# Side-chain requirements of a nanobody interface with a Vibrio reactivase subunit

The target is a *Vibrio* protein of the glycerol dehydratase reactivase beta/small subunit family, possibly a single domain of it, and the binder is a nanobody (VHH).

Target sequence: MINASENSPCIYLWHTTATLLDRWLPVLHGIEEEGIPVKTSHRANYELNANASEAARLSALGVGIACDETTVVLQQKNLDQNHPLFRITNSETTSYKELKVLGHNAARLVKGLPFK

Starting nanobody sequence: QVQLVESGGGLVQAGGSLRLSCAASGRTSSINAIGWFRQAPGKEREIVGAIFWPIGRTYYADSVRGRVTISRDYAQNTVYLQMNSLKPEDTAVYYCAALDPSGTYNPLSISSYSYWGQGTQVTVSS

Folding the sequences together gives this model.
């Protein structure tokens, strides 16, 4: 197996909870279906917009995701930290499909494709 | 604080093309997305597509994918919906709408759009 995958550019997903909550797994599924690598990490800072922007700036692919217990933010580097592309609160009405589409669209930001 | 005016609607034969315009004015600097929506008689208003204002990335609903293109003219604060290969089921009132981000929002969801135009009728005859 080649080592390029360990050093490959990836989307960063940062979560403020100790472990990534199962409610956010659909986001990972959407990214994986598009064939783009993602790396998850715990970050204690609770300001999601700032986290998403910093994750995007540190990602070689220029895309960052931040989530806490209820809310997920998707952002591209070089954009206004205070107005991320998506900011979605997961409630009883937020569907698996909506979160999976967010993951698809994170990857489509990387690919330059229209959103799904 | 954002005003939207649609134009370009009308009667067109099936298989034809039509370009709609959405002129935006007012406080447009914080707008995250402009979407095109349509409402056919007896149906709920549905998204046709959207353009993410800061990055120019687009989204198209499956029912129109491959037949429509959304573009923008930044200098004129205008968004266009080019529709090709029109079908009678495309008959509807078409609206543009703007998303001014606050709290929770998803630019692919109609509920996130705050400012709406008056609508323009598109009628596709067979």
């Amino acid at each position: 197996m080649i080592n390029a995958s360990e050093n490959s550019p990836c989307i960063y997903l940062w979560h403020t909870t100790a472990t990534l909550l199962d409610r956010w797994l659909p986001v990972l599924h959407g990214i994986e279906e598009e064939g783009i690598p993602v790396k998850t990490s715990h970050r204690a800072n609770y300001e999601l917009n700032a986290n998403a922007s910093e994750a995007a700036r540190l990602s070689a692919l220029g895309v960052g995701i931040a989530c806490d217990e209820t809310t997920v933010v998707l952002q591209q580097k070089n954009l206004d930290q205070n107005h991320p592309l998506f900011r979605i609160t997961n409630s009883e009405t937020t569907s698996y499909k909506e979160l999976k589409v967010l993951g698809h669209n994170a990857a489509r930001l990387v690919k330059g494709l229209p959103f799904k | 604080q954002v005003q939207l005016v649609e134009s370009g609607g009308g009667l067109v034969q099936a298989g034809g093309s039509l370009r709609l315009s959405c002129a935006a004015s007012g406080r447009t600097s914080s707008i995250n997305a402009i979407g095109w929506f349509r409402q056919a008689p007896g149906k709920e208003r549905e998204i046709v597509g959207a353009i993410f204002w800061p990055i120019g990335r687009t989204y198209y609903a499956d029912s129109v994918r491959g037949r429509v293109t959304i573009s923008r003219d930044y200098a004129q604060n205008t968004v266009y919906l080019q529709m090709n290969s029109l079908k009678p089921e495309d008959t509807a009132v078409y609206y543009c709408a703007a998303l001014d981000p606050s709290g929770t929002y998803n630019p692919l969801s109609i509920s996130s759009y705050s400012y709406w135009g008056q609508g323009t009728q598109v009628t596709v005859s067979s």

The site comprises the target strand from L85 to T89, the preceding loop, and residues toward the C terminus. The nanobody's CDR2 meets target L79, L85 and F86 and the stretch from R108 to K116, while CDR3 lies along the strand and reaches E98. CDR1 contributes a hydrogen bond from N32 to the backbone of target P84. Numbering is sequential along each chain and follows no antibody scheme.

All structures and binding outcomes described here come from computational prediction, and none has been measured. Each variant is made from, and compared with, the parent sequence, meaning the best design up to that point.

## CDR2 at target L79, L85 and F86

The I55H variant is a much poorer predicted binder than the starting sequence. Binder I55 rests against target L79 and L85, whereas with histidine the nanobody cannot be placed reliably. A polar ring is presumably a poor partner for these leucines, and isoleucine is kept.

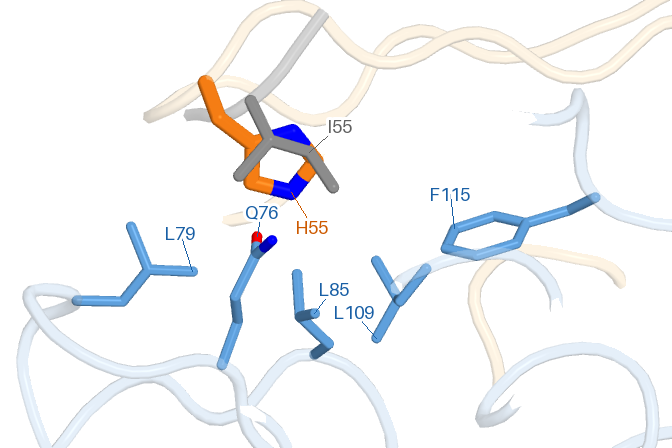
Binder substitution I55H, with the old side chain in gray, the new one in orange, and target residues including L79 and L85 in blue. In every panel, a dashed line is a polar contact in that particular model; some don't hold up in repeat predictions, and the text doesn't count them.

At the same position, I55Y is predicted to weaken binding greatly. No dependable model of the complex emerges, so the tyrosine's contacts are unknown. Tyrosine offers ample nonpolar surface, which suggests that the target leucines also require the compact, aliphatic shape of isoleucine.

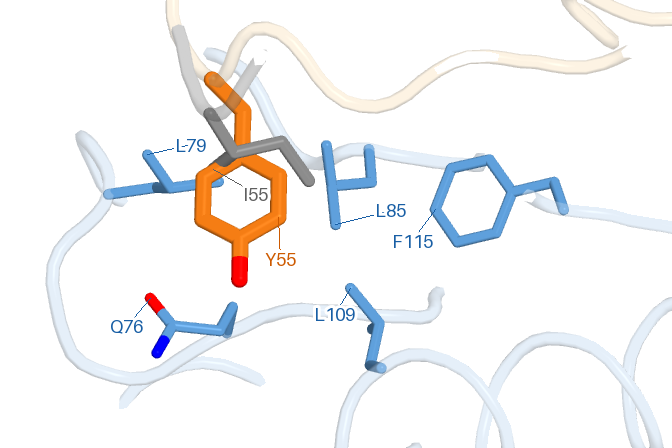
Binder substitution I55Y beside target Q76, L79 and L85.

For F52Y, the predicted effect is strongly negative. Binder F52 lies against target F86 and F115 in an aromatic cluster, and the variant's binding geometry is uncertain. Since tyrosine adds only a hydroxyl, a plausible inference is that the cluster has no room or no hydrogen-bonding partner for it.

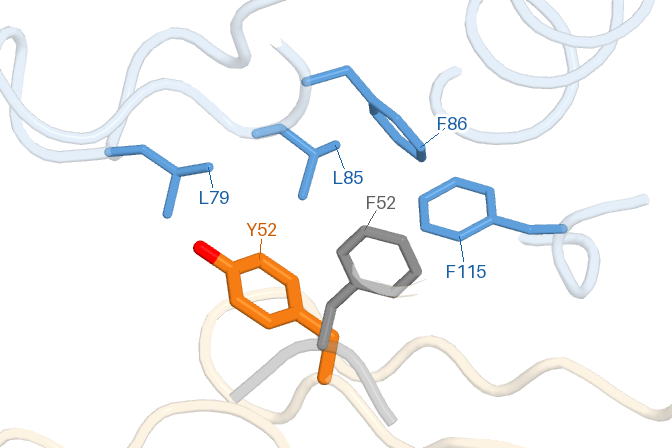
Binder substitution F52Y among target L85, F86 and F115.

## Around target F86 and the C-terminal loop

In CDR3, P107I gives a far poorer predicted binder. The proline contacts target F86, while the isoleucine variant adopts no trustworthy arrangement on the target. Proline restricts the backbone, so it may hold the loop in shape as well as supply a contact. The starting design remains the parent sequence.

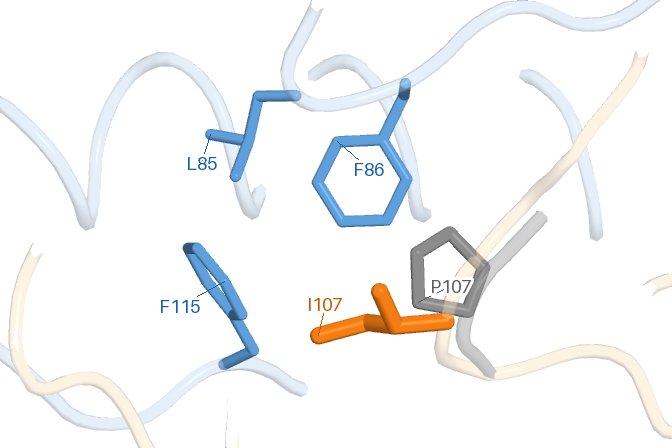
Binder substitution P107I with target L85, F86 and F115.

The CDR2 substitution R57Q is predicted to strengthen binding. Arginine forms hydrogen bonds to the backbone of target R108 and L113 and lies against L109, G112 and F115. Glutamine keeps the L113 bond and the packing with L109 and F115, but gives up R108 and G112. Elsewhere, binder P107 gains contact with target L85.

A shorter, neutral side chain may satisfy the target backbone without crowding the loop or bringing positive charge near R108. R57Q is carried forward in the parent sequence.

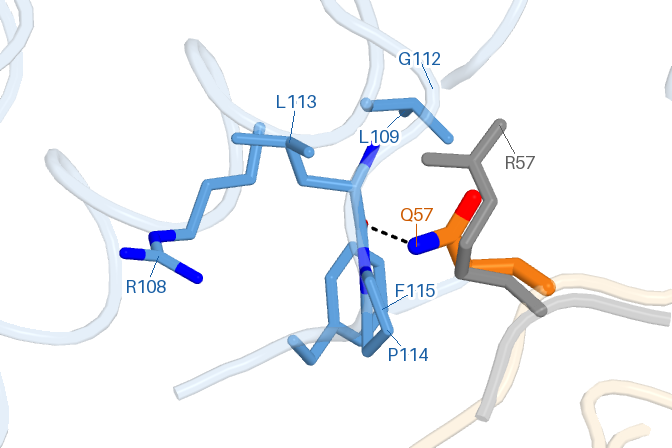
Binder substitution R57Q beside target R108, L109, G112, L113 and F115.

## CDR3 along the target strand

With L108I, the nanobody is a poorer predicted binder than the parent sequence. Leucine sits against target F86, whereas isoleucine loses that contact and only grazes V101, N105 and K116. The side chains are isomers, so the difference probably lies in shape, with branching close to the backbone being less suited to reaching F86. Leucine stays.

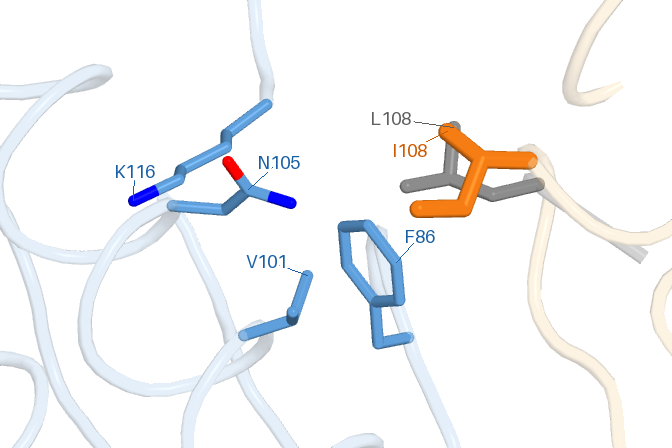
Binder substitution L108I with target F86, V101, N105 and K116.

T104V leaves predicted binding essentially unchanged. Threonine contacts target I88 and T89 and forms a hydrogen bond with T89, while the similarly sized valine leans on R87 instead. The hydroxyl therefore appears dispensable, or the new packing makes up for its loss. The parent sequence retains threonine.

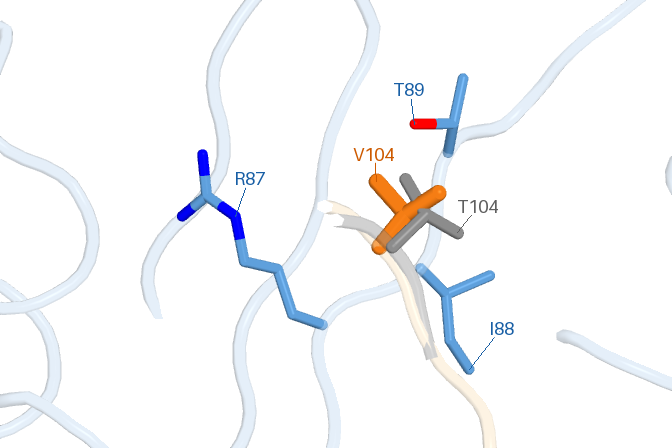
Binder substitution T104V alongside target R87, I88 and T89.

## CDR2 from target L79 to K116

The predicted effect of I55T is large and negative. Threonine still touches target L79 but loses L85. In CDR3, binder T104 also exchanges its packing with target I88 and its original T89 hydrogen bond for bonds to the backbone of R87 and T89.

Threonine is branched like isoleucine but smaller and polar. Together with the histidine and tyrosine variants, this suggests that position 55 needs an aliphatic side chain able to span both target leucines.

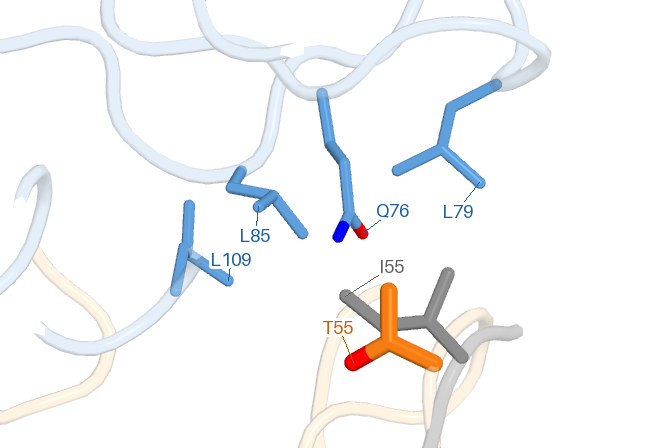
Binder substitution I55T near target L79, L85 and L109.

Q57H is predicted to weaken binding. Histidine preserves glutamine's hydrogen bond to the target L113 backbone and its packing with L109 and F115, and adds contact with G112. These contacts do not explain the decline. Arginine also touches G112, so bulk near this glycine may be unhelpful, although that remains conjecture. Glutamine is retained.

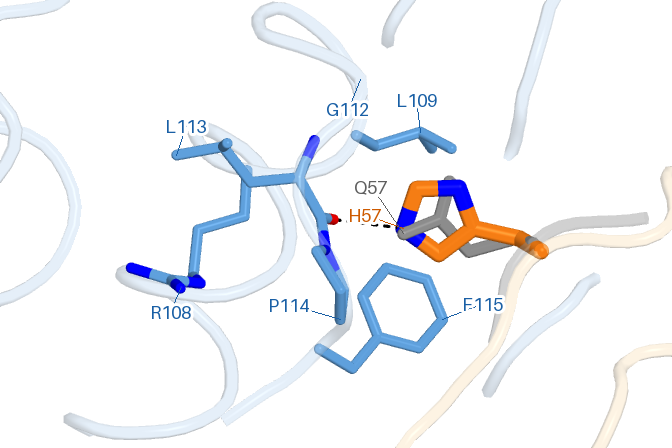
Binder substitution Q57H beside target L109, G112, L113 and F115.

The Y59D variant is a much poorer predicted binder. The tyrosine ring covers target F115 and K116, and with aspartate the model settles on no reliable complex. An acid might seem a natural partner for K116, but any attraction apparently fails to replace the broad aromatic surface.

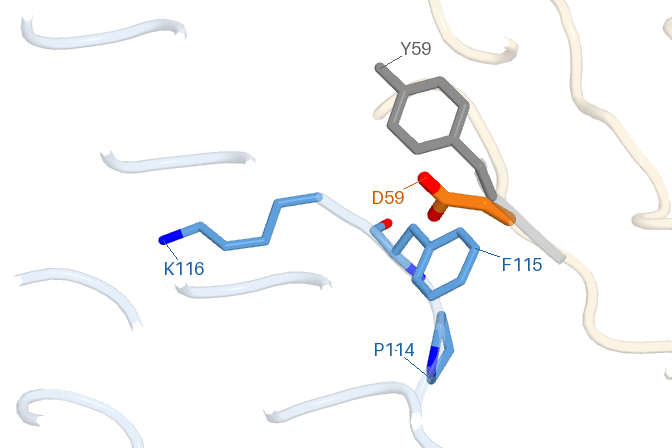
Binder substitution Y59D with target P114, F115 and K116.

Combining substitutions in CDR2 and CDR3, Q57H/T104E is predicted to weaken binding greatly. H57 again adds target G112 to the contacts glutamine makes. E104 touches target T89 and forms hydrogen bonds to its side chain and backbone, but lacks threonine's contact with I88.

Because Q57H alone is less damaging, glutamate probably adds a cost in this combination, perhaps through lost packing or partial burial of its charge. Neither substitution is kept.

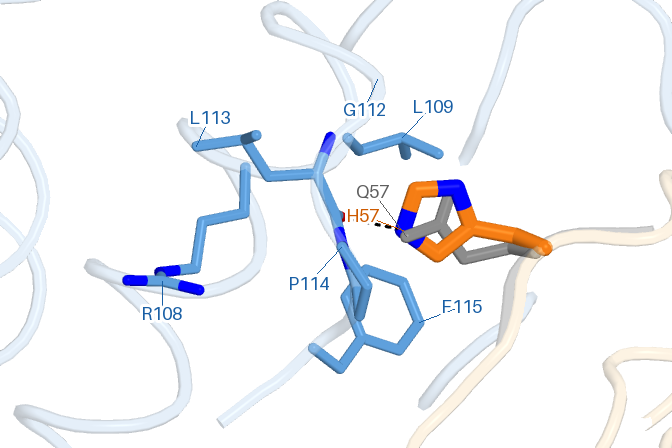
The Q57H substitution of Q57H/T104E, with target L109, G112, L113 and F115.

P54K yields a better predicted binder. Lysine lies against target L79, as proline does. Elsewhere, binder N32 gains a hydrogen bond to the backbone of target L85, and binder P107 loses its contact with that residue. The lysine's own contact offers no clear explanation, though removing proline may let the loops settle differently. The parent sequence now carries P54K/R57Q.

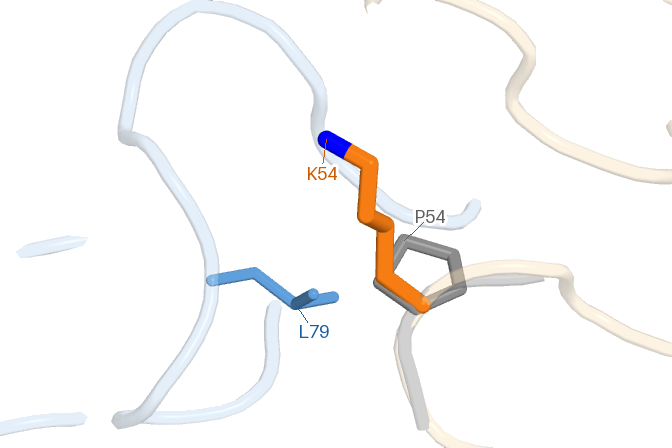
Binder substitution P54K next to target L79.

## CDR1 and the aromatic patch

For S30T/F52T, the predicted effect is strongly negative. In the parent sequence, S30 only brushes target H83, while F52 nestles against L85, F86 and F115. The variant cannot be positioned with confidence. Loss of the aromatic ring is the likelier cause, given the sensitivity seen with F52Y, but neither substitution is tested alone.

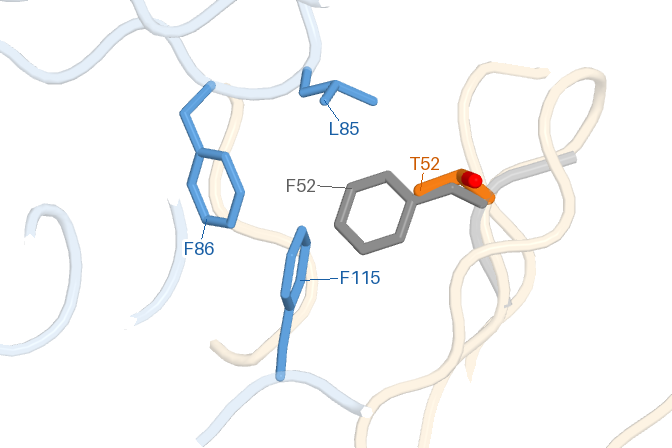
The F52T substitution of S30T/F52T, superimposed on the parent's pose, with target L85, F86 and F115.

S30R/L108F is a far poorer predicted binder than the parent sequence. Arginine makes fuller contact with target H83 than serine does, and phenylalanine keeps leucine's contact with F86 while also reaching F115. However, binder N106 loses its hydrogen bond to target E98. The added bulk may displace CDR3, although the effects of the two substitutions cannot be separated. Both are discarded.

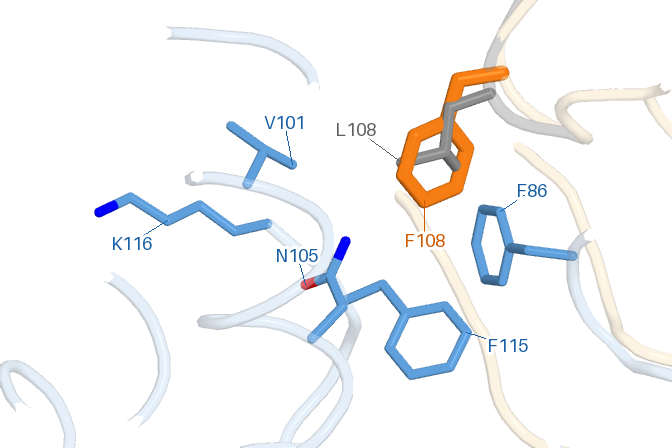
The L108F substitution of S30R/L108F, with target F86, V101, N105 and F115.

## The rim near target E98

G56K/S109K is predicted to strengthen binding. Neither original residue makes a persistent contact with the target, and K56 makes none either, but K109 forms a salt bridge with target E98. In CDR2, Q57 gains a hydrogen bond to the backbone of target F115 and loses contact with target L109, while K54 no longer rests on L79.

The new charge pair is a plausible source of the gain. Replacing glycine could also reshape CDR2, however, so neither substitution can be credited alone. Both enter the parent sequence.

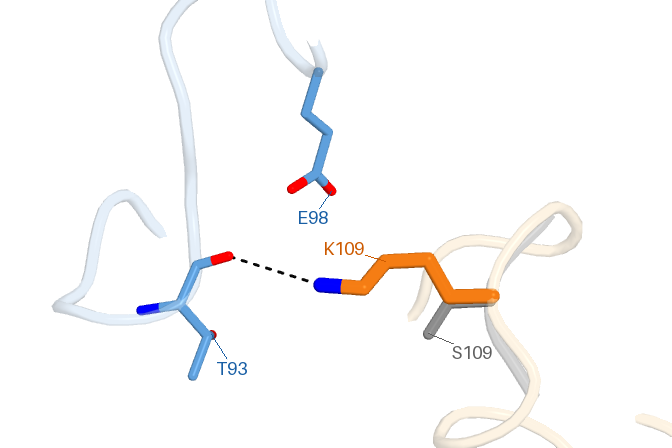
The S109K substitution of G56K/S109K, with target T93 and E98.

## The interface as a whole

The best design overall is P54K/G56K/R57Q/S109K. It is a much better predicted binder than the starting nanobody, and its interface is modelled with confidence.

Final nanobody sequence: QVQLVESGGGLVQAGGSLRLSCAASGRTSSINAIGWFRQAPGKEREIVGAIFWKIKQTYYADSVRGRVTISRDYAQNTVYLQMNSLKPEDTAVYYCAALDPSGTYNPLKISSYSYWGQGTQVTVSS

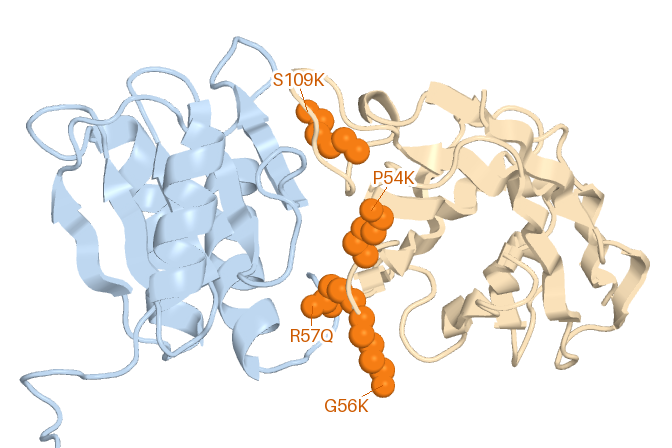
The final complex, with the target in pale blue, the nanobody in pale orange, and side chains that differ from the start as orange spheres.

The predictions favor a closely fitted nonpolar core over target L79, L85, F86 and F115. In the binder, this means phenylalanine at 52, isoleucine at 55, an aromatic tyrosine at 59, proline at 107 and leucine at 108. Binder T58 and Y105 pair backbone to backbone with target F115 and R87, respectively, and N32 and N106 add hydrogen bonds, although none of these binder positions is varied.

Around the core, the predictions favor neutral glutamine over arginine or histidine at 57, lysine at 54, and lysines at 56 and 109 together, the latter facing target E98. Position 104 accepts either threonine or valine, while glutamate appears unfavorable there, at least alongside H57. The changes to avoid, according to these models, are those that bring polarity or charge into the core or alter the shape of its side chains, even as subtly as by adding a hydroxyl or moving a methyl group.